# Fitting a small helical binder to patatin

A tryptophan on a helix of the target, patatin from Chloropicon, was the landmark of a site built largely from loops and rich in oily side chains. Facing it was a minibinder of 68 residues. Every structure and binding effect described here was inferred by computation, and none was observed in an experiment.

The target sequence: MAVVTRGRGEGEVLRGRTTSTSCSTSSLRRGRRGAGRCRCRARGGKPPPPETGEEGGTTTAVTCDLVLSSGFLAFASHAGFLKGCEGMRIKGIMGTSAGAITGSLFSAGYSAEDILRETTRDPPWKLLRPNLFFWEGLFCLDAVVERMRELLPATFEELTEVDFACAVLSSEGAYTVVDSGALPEAVVASAAIPFLFKKVEIPGREDEGPFADGGARERVGLAPWRERVRASRSGDPPLALVHLIQRSFGPFSGNDDMSSVQETHYSQVTSPKSGVTLLSLGDYEKQYEEARARTKARIADLGQQAPRRVKSKKKV

The starting binder: SQARAEAFQEQFIRLAFERPDLKGNMTRGEFKALFDALIDAFQRFAKGEEDAAFDILDDVEEKLKDFQ

Structure prediction before any mutation:
């Protein structure tokens, strides 16, 4: 599932774990959202120049939300999609399964290249442990949870620059959008595929837990995202860019039909199922680059379609 | 090779997802043995014992035919 190796070299323990009493002001405080990080998470390193006089064409980045579908081990494709979104102003991200893992890392300030590196260091099996009790799933995700705790801040609230949410199923099978509280555990729970992986507990949600992969019910998450955005933000939602990973196998056949979304303010990029397996990384670089290229092409098409000024559209 | 890993994963996951459906006439001991075989096959493939891993999966698949 999620082969997330440690990788920031120095400073990784600086993420402010749960006990975060580690005021360790280590020089690499990228875990402190809002601390001088741009959308690309301080990637460009320098603050962007003043907008005045910067360029003549499109002087402002287009604002959008991203919706990253489930897709078995589709980390490289999602990372490529995120790379193709360079230049956009990413306001929010909804992730399911592999989309939650990649989306949470991006929301925490990792570049697309960092995400690719972290998810392809080793074949996924290196972080999987067989369960003692087969009815709970073939493997447990404890090592994946520990790894995500090293990489992510402890809570959703620490993500100050991107409005991130992910999709899980409660112990009673209720589709649940998680957007507060314990972050690493929610992200891994979103990838806990039924029967393959043991369900994951989310601290603070013990009454609803343990949790499973939301992709077993809703692979994409656009409609639930829009419902949440409408409930929590004023004004019309921005364009949603959807990255849909084609279906891999039967038990991961949750709904990916978006015809129920009443708002049409979204655009879709579709990538093939991942070539990464639990036992081999495959040609993940090709998956990354192809997703990047599809995404850039789609965004270029949007830029050629003059955006419409929708007057007095207070409708909700 | 990548092709063999893909073929192994396809068979492995298919058999793993059939296990919840086999509770009807399988004893707990039989279920445990098949579970252990699936894990053994996975670990052997990871160690490079690919032919042995496929042989185990084929045996599991054949044995599952004995249950309704």
């Amino acid at each position: 599932m999620a082969v997330v190796t440690r990788g920031r070299g120095e400073g990784e323990v600086l993420r402010g774990r749960t006990t975060s009493t580690s005021c360790s002001t280590s020089s690499l405080r990228r875990g402190r959202r809002g601390a001088g990080r741009c959308r690309c998470r301080a990637r460009g390193g320098k603050p962007p120049p003043p907008e005045t006089g910067e360029e003549g064409g499109t002087t402002t980045a287009v604002t959008c939300d991203l919706v990253l579908s489930s897709g078995f081990l589709a980390f490289a494709s999602h990372a490529g999609f995120l790379k193709g979104c360079e230049g956009m102003r990413i306001k929010g991200i909804m992730g399911t399964s592999a989309g939650a893992i990649t989306g949470s890392l991006f929301s925490a300030g990792y570049s697309a290249e960092d995400i690719l590196r972290e998810t392809t260091r080793d074949p996924p099996w290196k972080l999987l442990r067989p369960n003692l009790f087969f009815w709970e799933g073939l493997f447990c995700l404890d090592a994946v949870v520990e790894r995500m705790r090293e990489l992510l801040p402890a809570t959703f609230e620490e993500l100050t620059e991107v409005d991130f949410a992910c999709a899980v199923l409660s112990s009673e099978g209720a589709y649940t959008v998680v957007d507060s509280g314990a972050l690493p555990e929610a992200v891994v729970a979103s990838a806990a595929i039924p029967f393959l992986f043991k369900k994951v507990e989310i601290p603070g949600r013990e009454d609803e837990g343990p949790f499973a992969d939301g992709g077993a019910r809703e692979r994409v998450g656009l409609a639930p995202w829009r419902e949440r955005v409408r409930a929590s933000r004023s004004g019309d939602p921005p364009l949603a860019l959807v990255h849909l990973i084609q279906r891999s196998f039967g038990p991961f056949s949750g709904n990916d039909d978006m015809s129920s979304v009443q708002e049409t303010h979204y655009s879709q990029v579709t990538s093939p199922k991942s070539g990464v397996t639990l036992l081999s990384l495959g040609d993940y670089e090709k998956q990354y680059e192809e997703a990047r290229a599809r995404t850039k092409a789609r965004i270029a098409d949007l830029g050629q379609q003059a955006p419409r000024r929708v007057k007095s559209k207070k409708k909700v | 090779s990548q092709a063999r890993a893909e073929a192994f994963q396809e068979q492995f996951i298919r058999l793993a997802f059939e296990r919840p459906d086999l509770k009807g006439n399988m004893t707990r001991g039989e279920f445990k043995a098949l579970f252990d075989a699936l894990i053994d096959a996975f670990q052997r493939f990871a160690k490079g014992e690919e032919d042995a891993a496929f042989d185990i999966l084929d045996d599991v698949e054949e044995k599952l035919k004995d249950f309704q």

That tryptophan was W125. The binder's second helix ran from the target's F134 to W125, while its first helix lay against loops that included the stretch from G275 to G282. Each trial made two replacements in the baseline, meaning the best design up to that point. Replaced residues always belonged to the binder, and the residues they touched to the target.

## Trial 1: F12I/F45H

F12, on the first helix, rested against L138 and F139, and F45, on the second, against L279. In the presence of F12I/F45H, predicted binding appeared greatly diminished. The variant could not be placed reliably on the target. Trading phenyl rings for a smaller side chain and a more polar one may have cost hydrophobic packing, and the starting design remained the baseline.

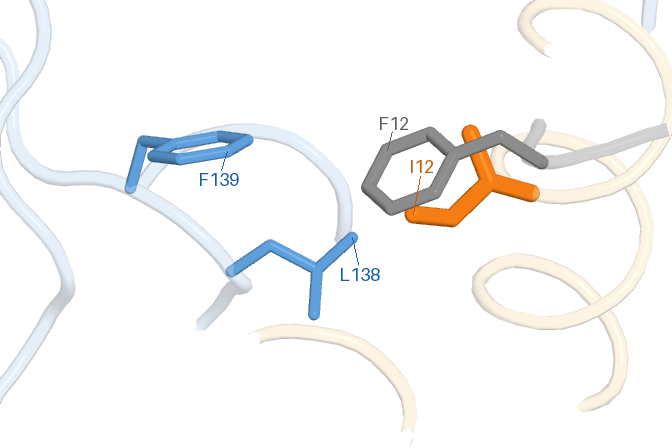
F12I beside the target's L138 and F139, with the old side chain in gray, the new in orange and target residues in blue. The close-ups each come from a single predicted structure, whose polar contacts are dashed; only those that persist from model to model count as bonds in the text.

## Trial 2: P20F/F42R

P20, in the first helix, had no lasting contact, whereas F42, in the second, nestled among W125, F139, L278 and L279. Relative to the baseline, P20F/F42R made the modelled interaction much weaker. No dependable binding arrangement emerged, and the pair was dropped. A charge in such oily surroundings was a likely burden, though P20F could have contributed.

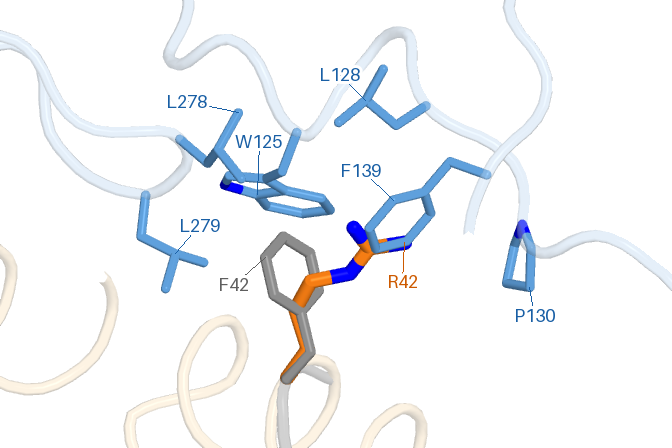
F42R, laid onto the earlier pose, among the target's W125, F139, L278 and L279.

## Trial 3: I13M/F42V

Here I13, which touched F249 from the first helix, became methionine, and F42 beside W125 became valine. Predicted binding deteriorated sharply versus the baseline, which stayed in place. The variant's position on the target was uncertain. Valine is hydrophobic but short, so position 42 may have needed reach as well as oiliness.

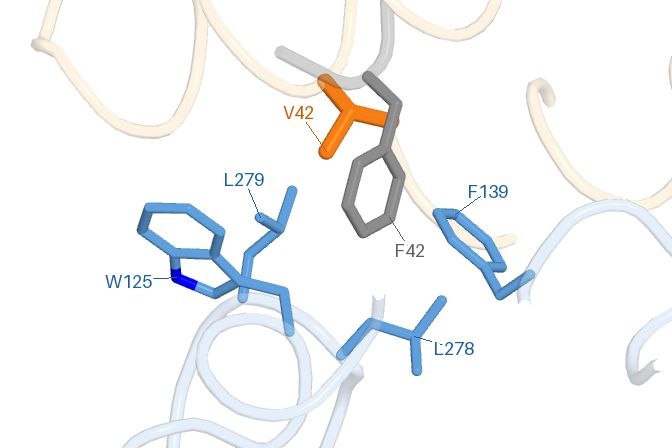
F42V with the target's W125, F139, L278 and L279.

## Trial 4: F17I/F45L

The first helix's F17 lay against I193, L196, F249 and P251, while F45 covered L279. With F17I/F45L present, computed binding appeared far weaker, and neither replacement was kept. There was no trustworthy complex to inspect. Both new side chains were hydrophobic, which suggested that shape mattered at one position or both.

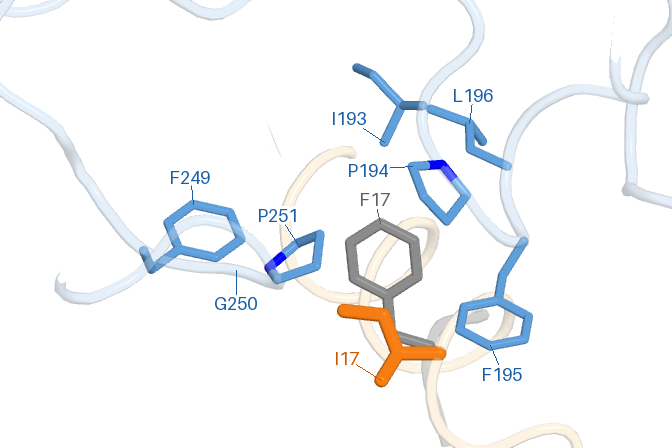
F17I near the target's I193, L196, F249 and P251.

## Trial 5: F17I/K32L

The same replacement of F17 was next paired with leucine at K32, a second-helix residue that leaned on F134. Relative to the baseline, F17I/K32L made the predicted interaction much weaker. This variant also lacked a reliable placement and was discarded. Suspicion fell on the shared isoleucine, whose branching close to the backbone suits helices only moderately, but it was never tried alone.

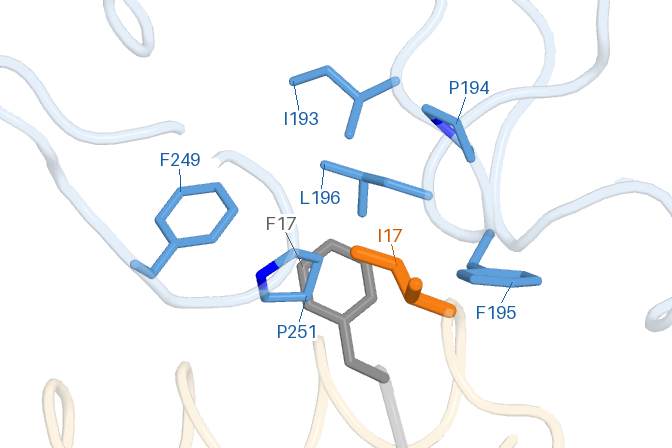
F17I, laid onto the earlier pose, near the target's I193, L196, F249 and P251.

## Trial 6: F35L/F45V

Both replacements fell on the second helix, where F35 met F134 and L138, and F45 met L279. Modelled binding fell steeply versus the baseline, so the pair was set aside. The new contacts could not be assigned with confidence. Smaller aliphatic side chains plausibly left gaps where flat rings had covered the target.

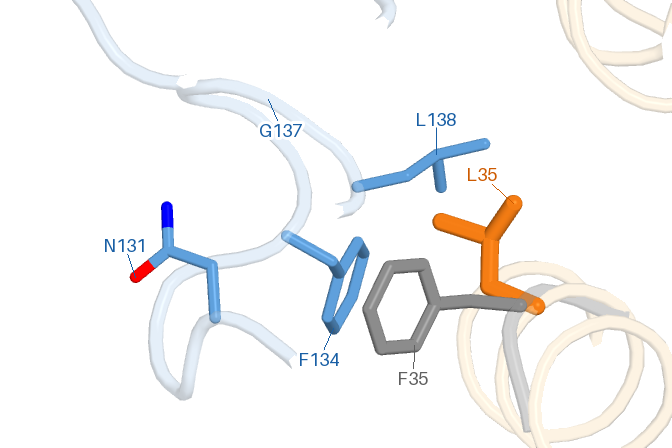
F35L beside the target's N131, F134, G137 and L138.

## Trial 7: F35W/A46L

This pair added bulk to the second helix, at F35 against F134 and L138 and at A46 against W125. In the presence of F35W/A46L, predicted binding appeared greatly reduced, and the baseline stood. No convincing fit was found. Crowding was one possible reason, since a larger hydrophobic side chain helps only where there is room for it.

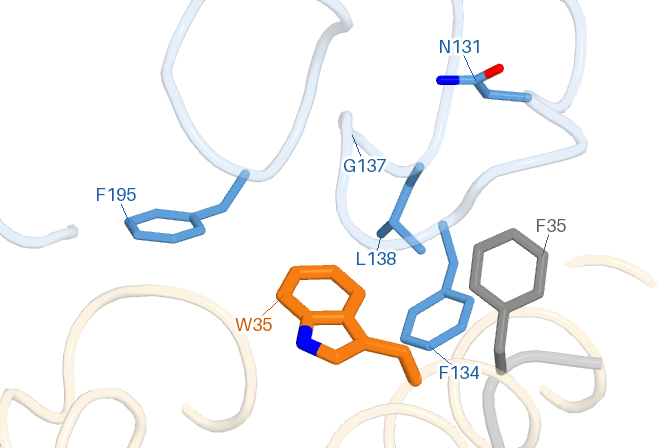
F35W with the target's N131, F134, L138 and F195.

## Trial 8: F12H/A16F

F12 pressed on L138 and F139, and A16, a turn further along the first helix, only grazed L138. Compared with the baseline, F12H/A16F made the computed interaction far weaker. The variant had no well-defined placement and was not retained. Histidine may have been too polar for this patch, or phenylalanine too large for the alanine's space.

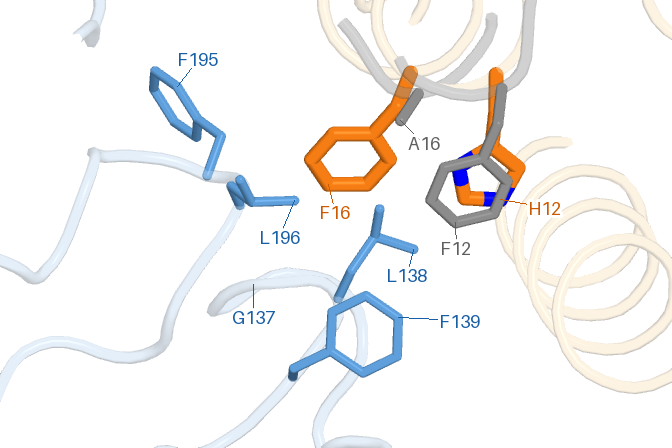
F12H and A16F near the target's L138, F139, F195 and L196.

## Trial 9: Q2H/F35Y

Q2, at the start of the first helix, hydrogen-bonded to S280 and to the backbone of G275 and G282, and also rested on G282. F35 lay against F134 and L138. With Q2H/F35Y, predicted binding improved, and this design became the baseline.

H2 kept those hydrogen bonds and added packing against S280, while Y35 kept the phenylalanine's partners. Both replacements preserved an existing role, histidine offering a flat ring and tyrosine an extra hydroxyl. Either could have supplied the gain.

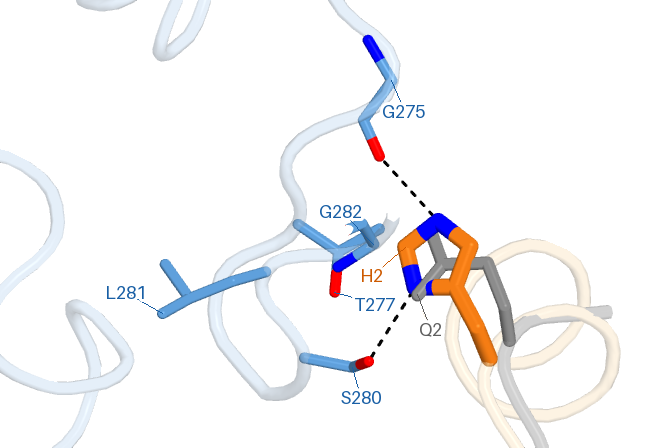
Q2H beside the target's G275, S280 and G282.

## Trial 10: H2Q/F17R

H2, bonded to the loop around S280, returned to glutamine, and F17, by then touching L196 and F252, became arginine. In the presence of H2Q/F17R, modelled binding appeared much diminished, and the baseline was unchanged. Q2 held the hydrogen bonds but lost the packing on S280, and R17 merely brushed F252. A charge facing hydrophobic loops probably added to any cost of the reversal.

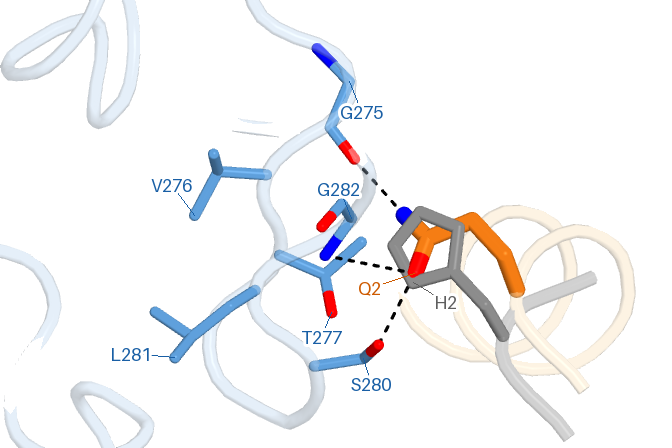
H2Q beside the target's G275, T277, S280 and G282.

## Trial 11: H2T/K32F

H2 reached G275, S280 and G282, while K32 lay along F134. Relative to the baseline, H2T/K32F made the predicted interaction far weaker, and the pair was dropped. The complex was too uncertain to yield contacts. Threonine may have been too short to span the loop, although the new ring at position 32 could also have disturbed the fit.

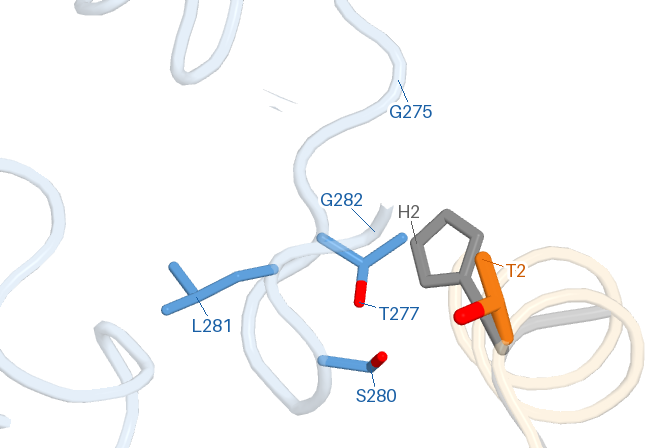
H2T, laid onto the earlier pose, near the target's G275, S280 and G282.

## Trial 12: F17Y/R19W

On the first helix, F17 touched L196 and F252, and R19 touched F195. With F17Y/R19W, computed binding improved over the baseline, and both replacements were carried forward.

Y17 formed a hydrogen bond to the backbone of P194 and settled against F195, P251 and F252. W19 had no consistent partner, but elsewhere the binder's R28 gained contact with the target's W135. Tyrosine's ability to pack while bonding to exposed backbone offered an attractive explanation, though its effect was not separated from that of R19W.

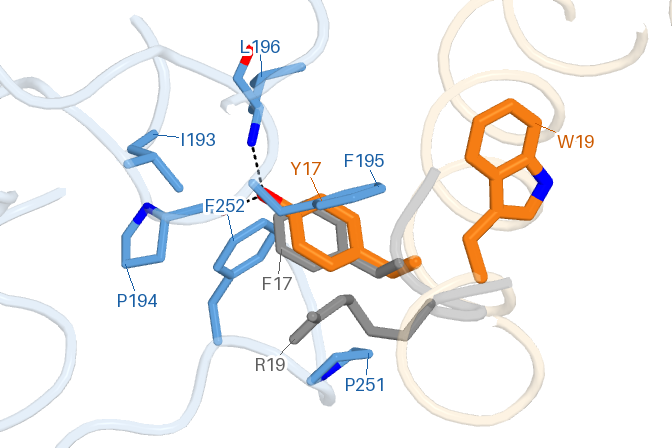
F17Y and R19W with the target's P194, F195, P251 and F252.

## Trial 13: H2E/Q9D

These replacements put acids on the first helix, where H2 held the loop around S280, and Q9 lay on T277 and bonded to the backbone of L278. In their presence, predicted binding appeared greatly diminished, so neither was kept.

D9 preserved the glutamine's contacts, but E2 lost the hydrogen bonds and only skimmed S280 and G282. The binder's E6 also parted from T277 and its Y17 from F252, while its L38 gained contact with L138. Glutamate's inability to donate side-chain hydrogen bonds was a likely part of the problem.

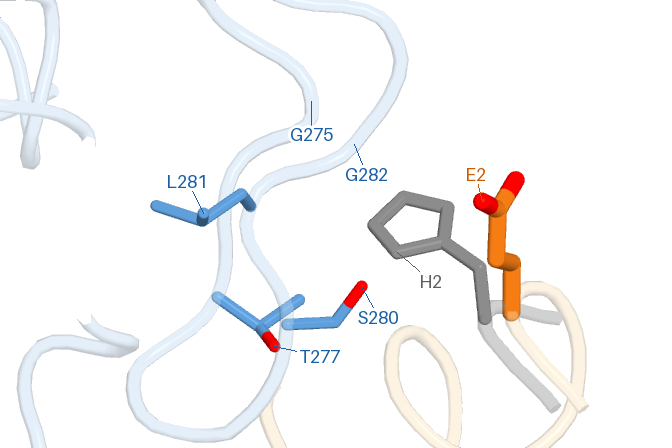
H2E near the target's G275, T277, S280 and G282.

## Trial 14: P20S/Q68R

P20 had by then come to rest on F195, and Q68, in the binder's terminal loop, had no regular contact. Relative to the baseline, P20S/Q68R made the modelled interaction stronger, and the variant became the new baseline.

S20 still touched F195, R68 found no steady partner, and the binder's I13 lost its contact with F249. The contacts therefore did not explain the gain. Removing a proline may have relaxed the first helix, but that remained a guess.

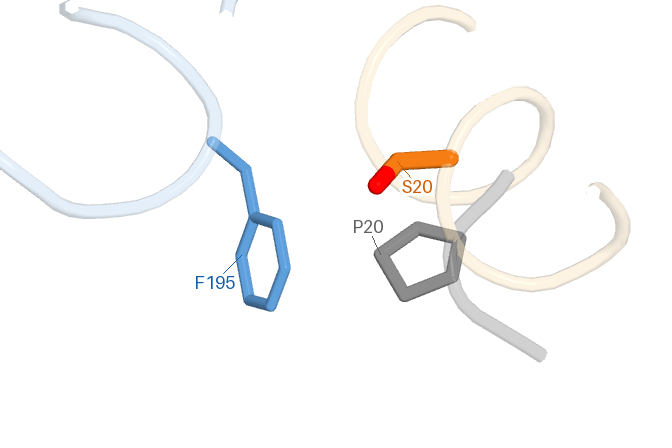
P20S beside the target's F195.

## Trial 15: H2S/F31Y

H2 was bonded to G275, S280 and G282, and the second helix's F31 sat against F134 and W135. With H2S/F31Y, predicted binding deteriorated, and the baseline was retained. Y31 kept the same aromatic neighbours, whereas S2 lost the hydrogen bonds and scarcely reached S280 and G282. The short serine was thus the likelier cause.

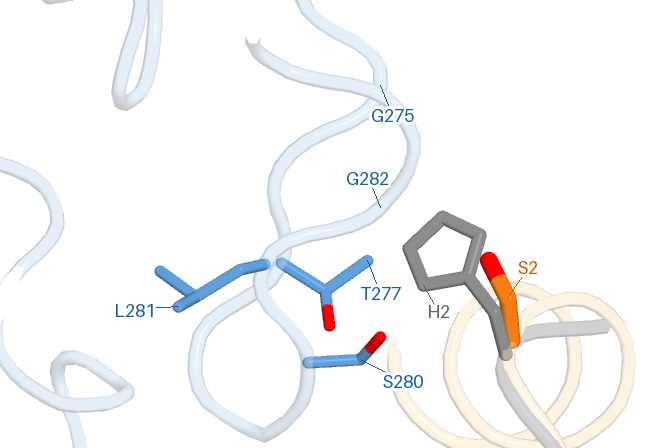
H2S near the target's G275, S280 and G282.

## Trial 16: E6T/A16V

Along the first helix, E6 lay on T277 and A16 on L138. In the presence of E6T/A16V, computed binding appeared essentially unaffected, and the baseline stayed. T6 made only glancing contact with T277, and V16 still met L138. These positions seemed to tolerate modest changes, unless a small gain had offset a small loss.

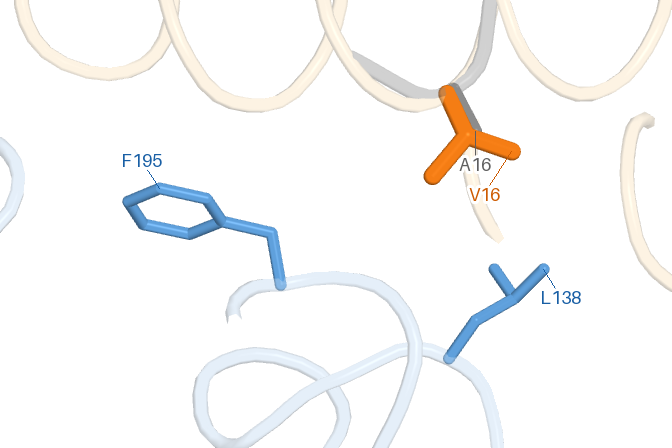
A16V with the target's L138 and F195, the old binder laid onto the new pose.

## Trial 17: Y17G/S20T

Y17 bonded to the backbone of P194, and both it and S20 touched F195. Relative to the baseline, Y17G/S20T made the predicted interaction neither clearly stronger nor clearly weaker, and it was not adopted. G17 lost the bond and hardly reached F195, while T20 maintained its contact. The contacts did not explain why losing a whole ring cost so little, but Y17 was evidently dispensable in this setting.

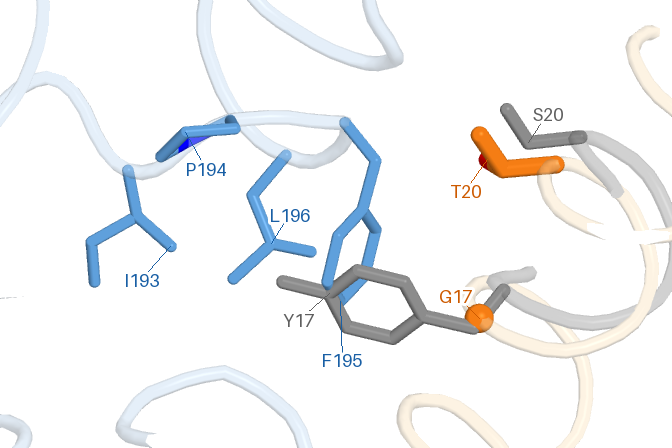
Y17G and S20T beside the target's I193, P194, F195 and L196.

## Q2H/F17Y/R19W/P20S/F35Y/Q68R

The best design overall came from trial 14 and included the replacements from trials 9 and 12. It was predicted to bind far better than the starting design, with a confidently modelled interface. In that complex, Y35 also hydrogen-bonded to the backbone of N131 and L138, W19 touched L138, and I13 touched F72.

The final binder: SHARAEAFQEQFIRLAYEWSDLKGNMTRGEFKALYDALIDAFQRFAKGEEDAAFDILDDVEEKLKDFR

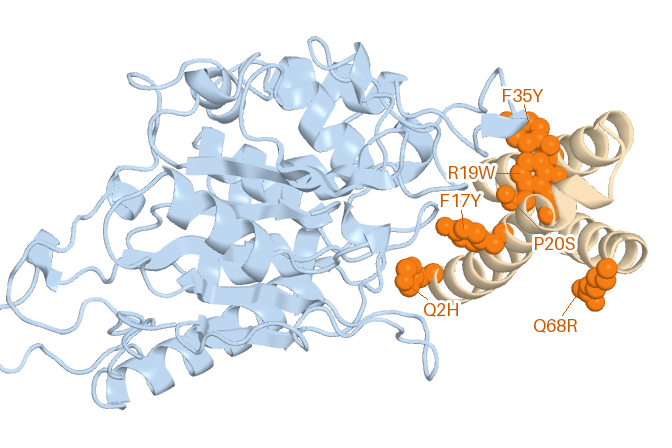
The whole final complex, with the target in pale blue, the binder in pale orange and side chains that differ from the start as orange spheres.

## What the predictions favored for this target

The predictions favored an aromatic face on the binder: F12 against L138 and F139, F42 between W125 and the L278 loop, F8 and F45 against L279, and F31 and Y35 around F134. Phenylalanine or tyrosine suited position 35, with tyrosine able to bond to nearby backbone. Beside this hydrophobic face, they favored polar side chains that could reach the target's backbone, notably histidine at position 2 along with the original Q9.

Because replacements came in pairs, the warnings were tentative. Large predicted losses accompanied smaller or more polar residues at binder positions 12, 42 and 45, leucine or tryptophan at 35, leucine at 46, and hydrophobic replacements of K32. Short or acidic side chains at position 2 were also disfavored. Position 17 accepted phenylalanine, tyrosine and, alongside T20, even glycine, while designs with isoleucine or arginine there fared poorly. Overall, the predictions favored keeping the central rings in place, keeping new charges away from the oily patches, and offering hydrogen bonds to the target's loops.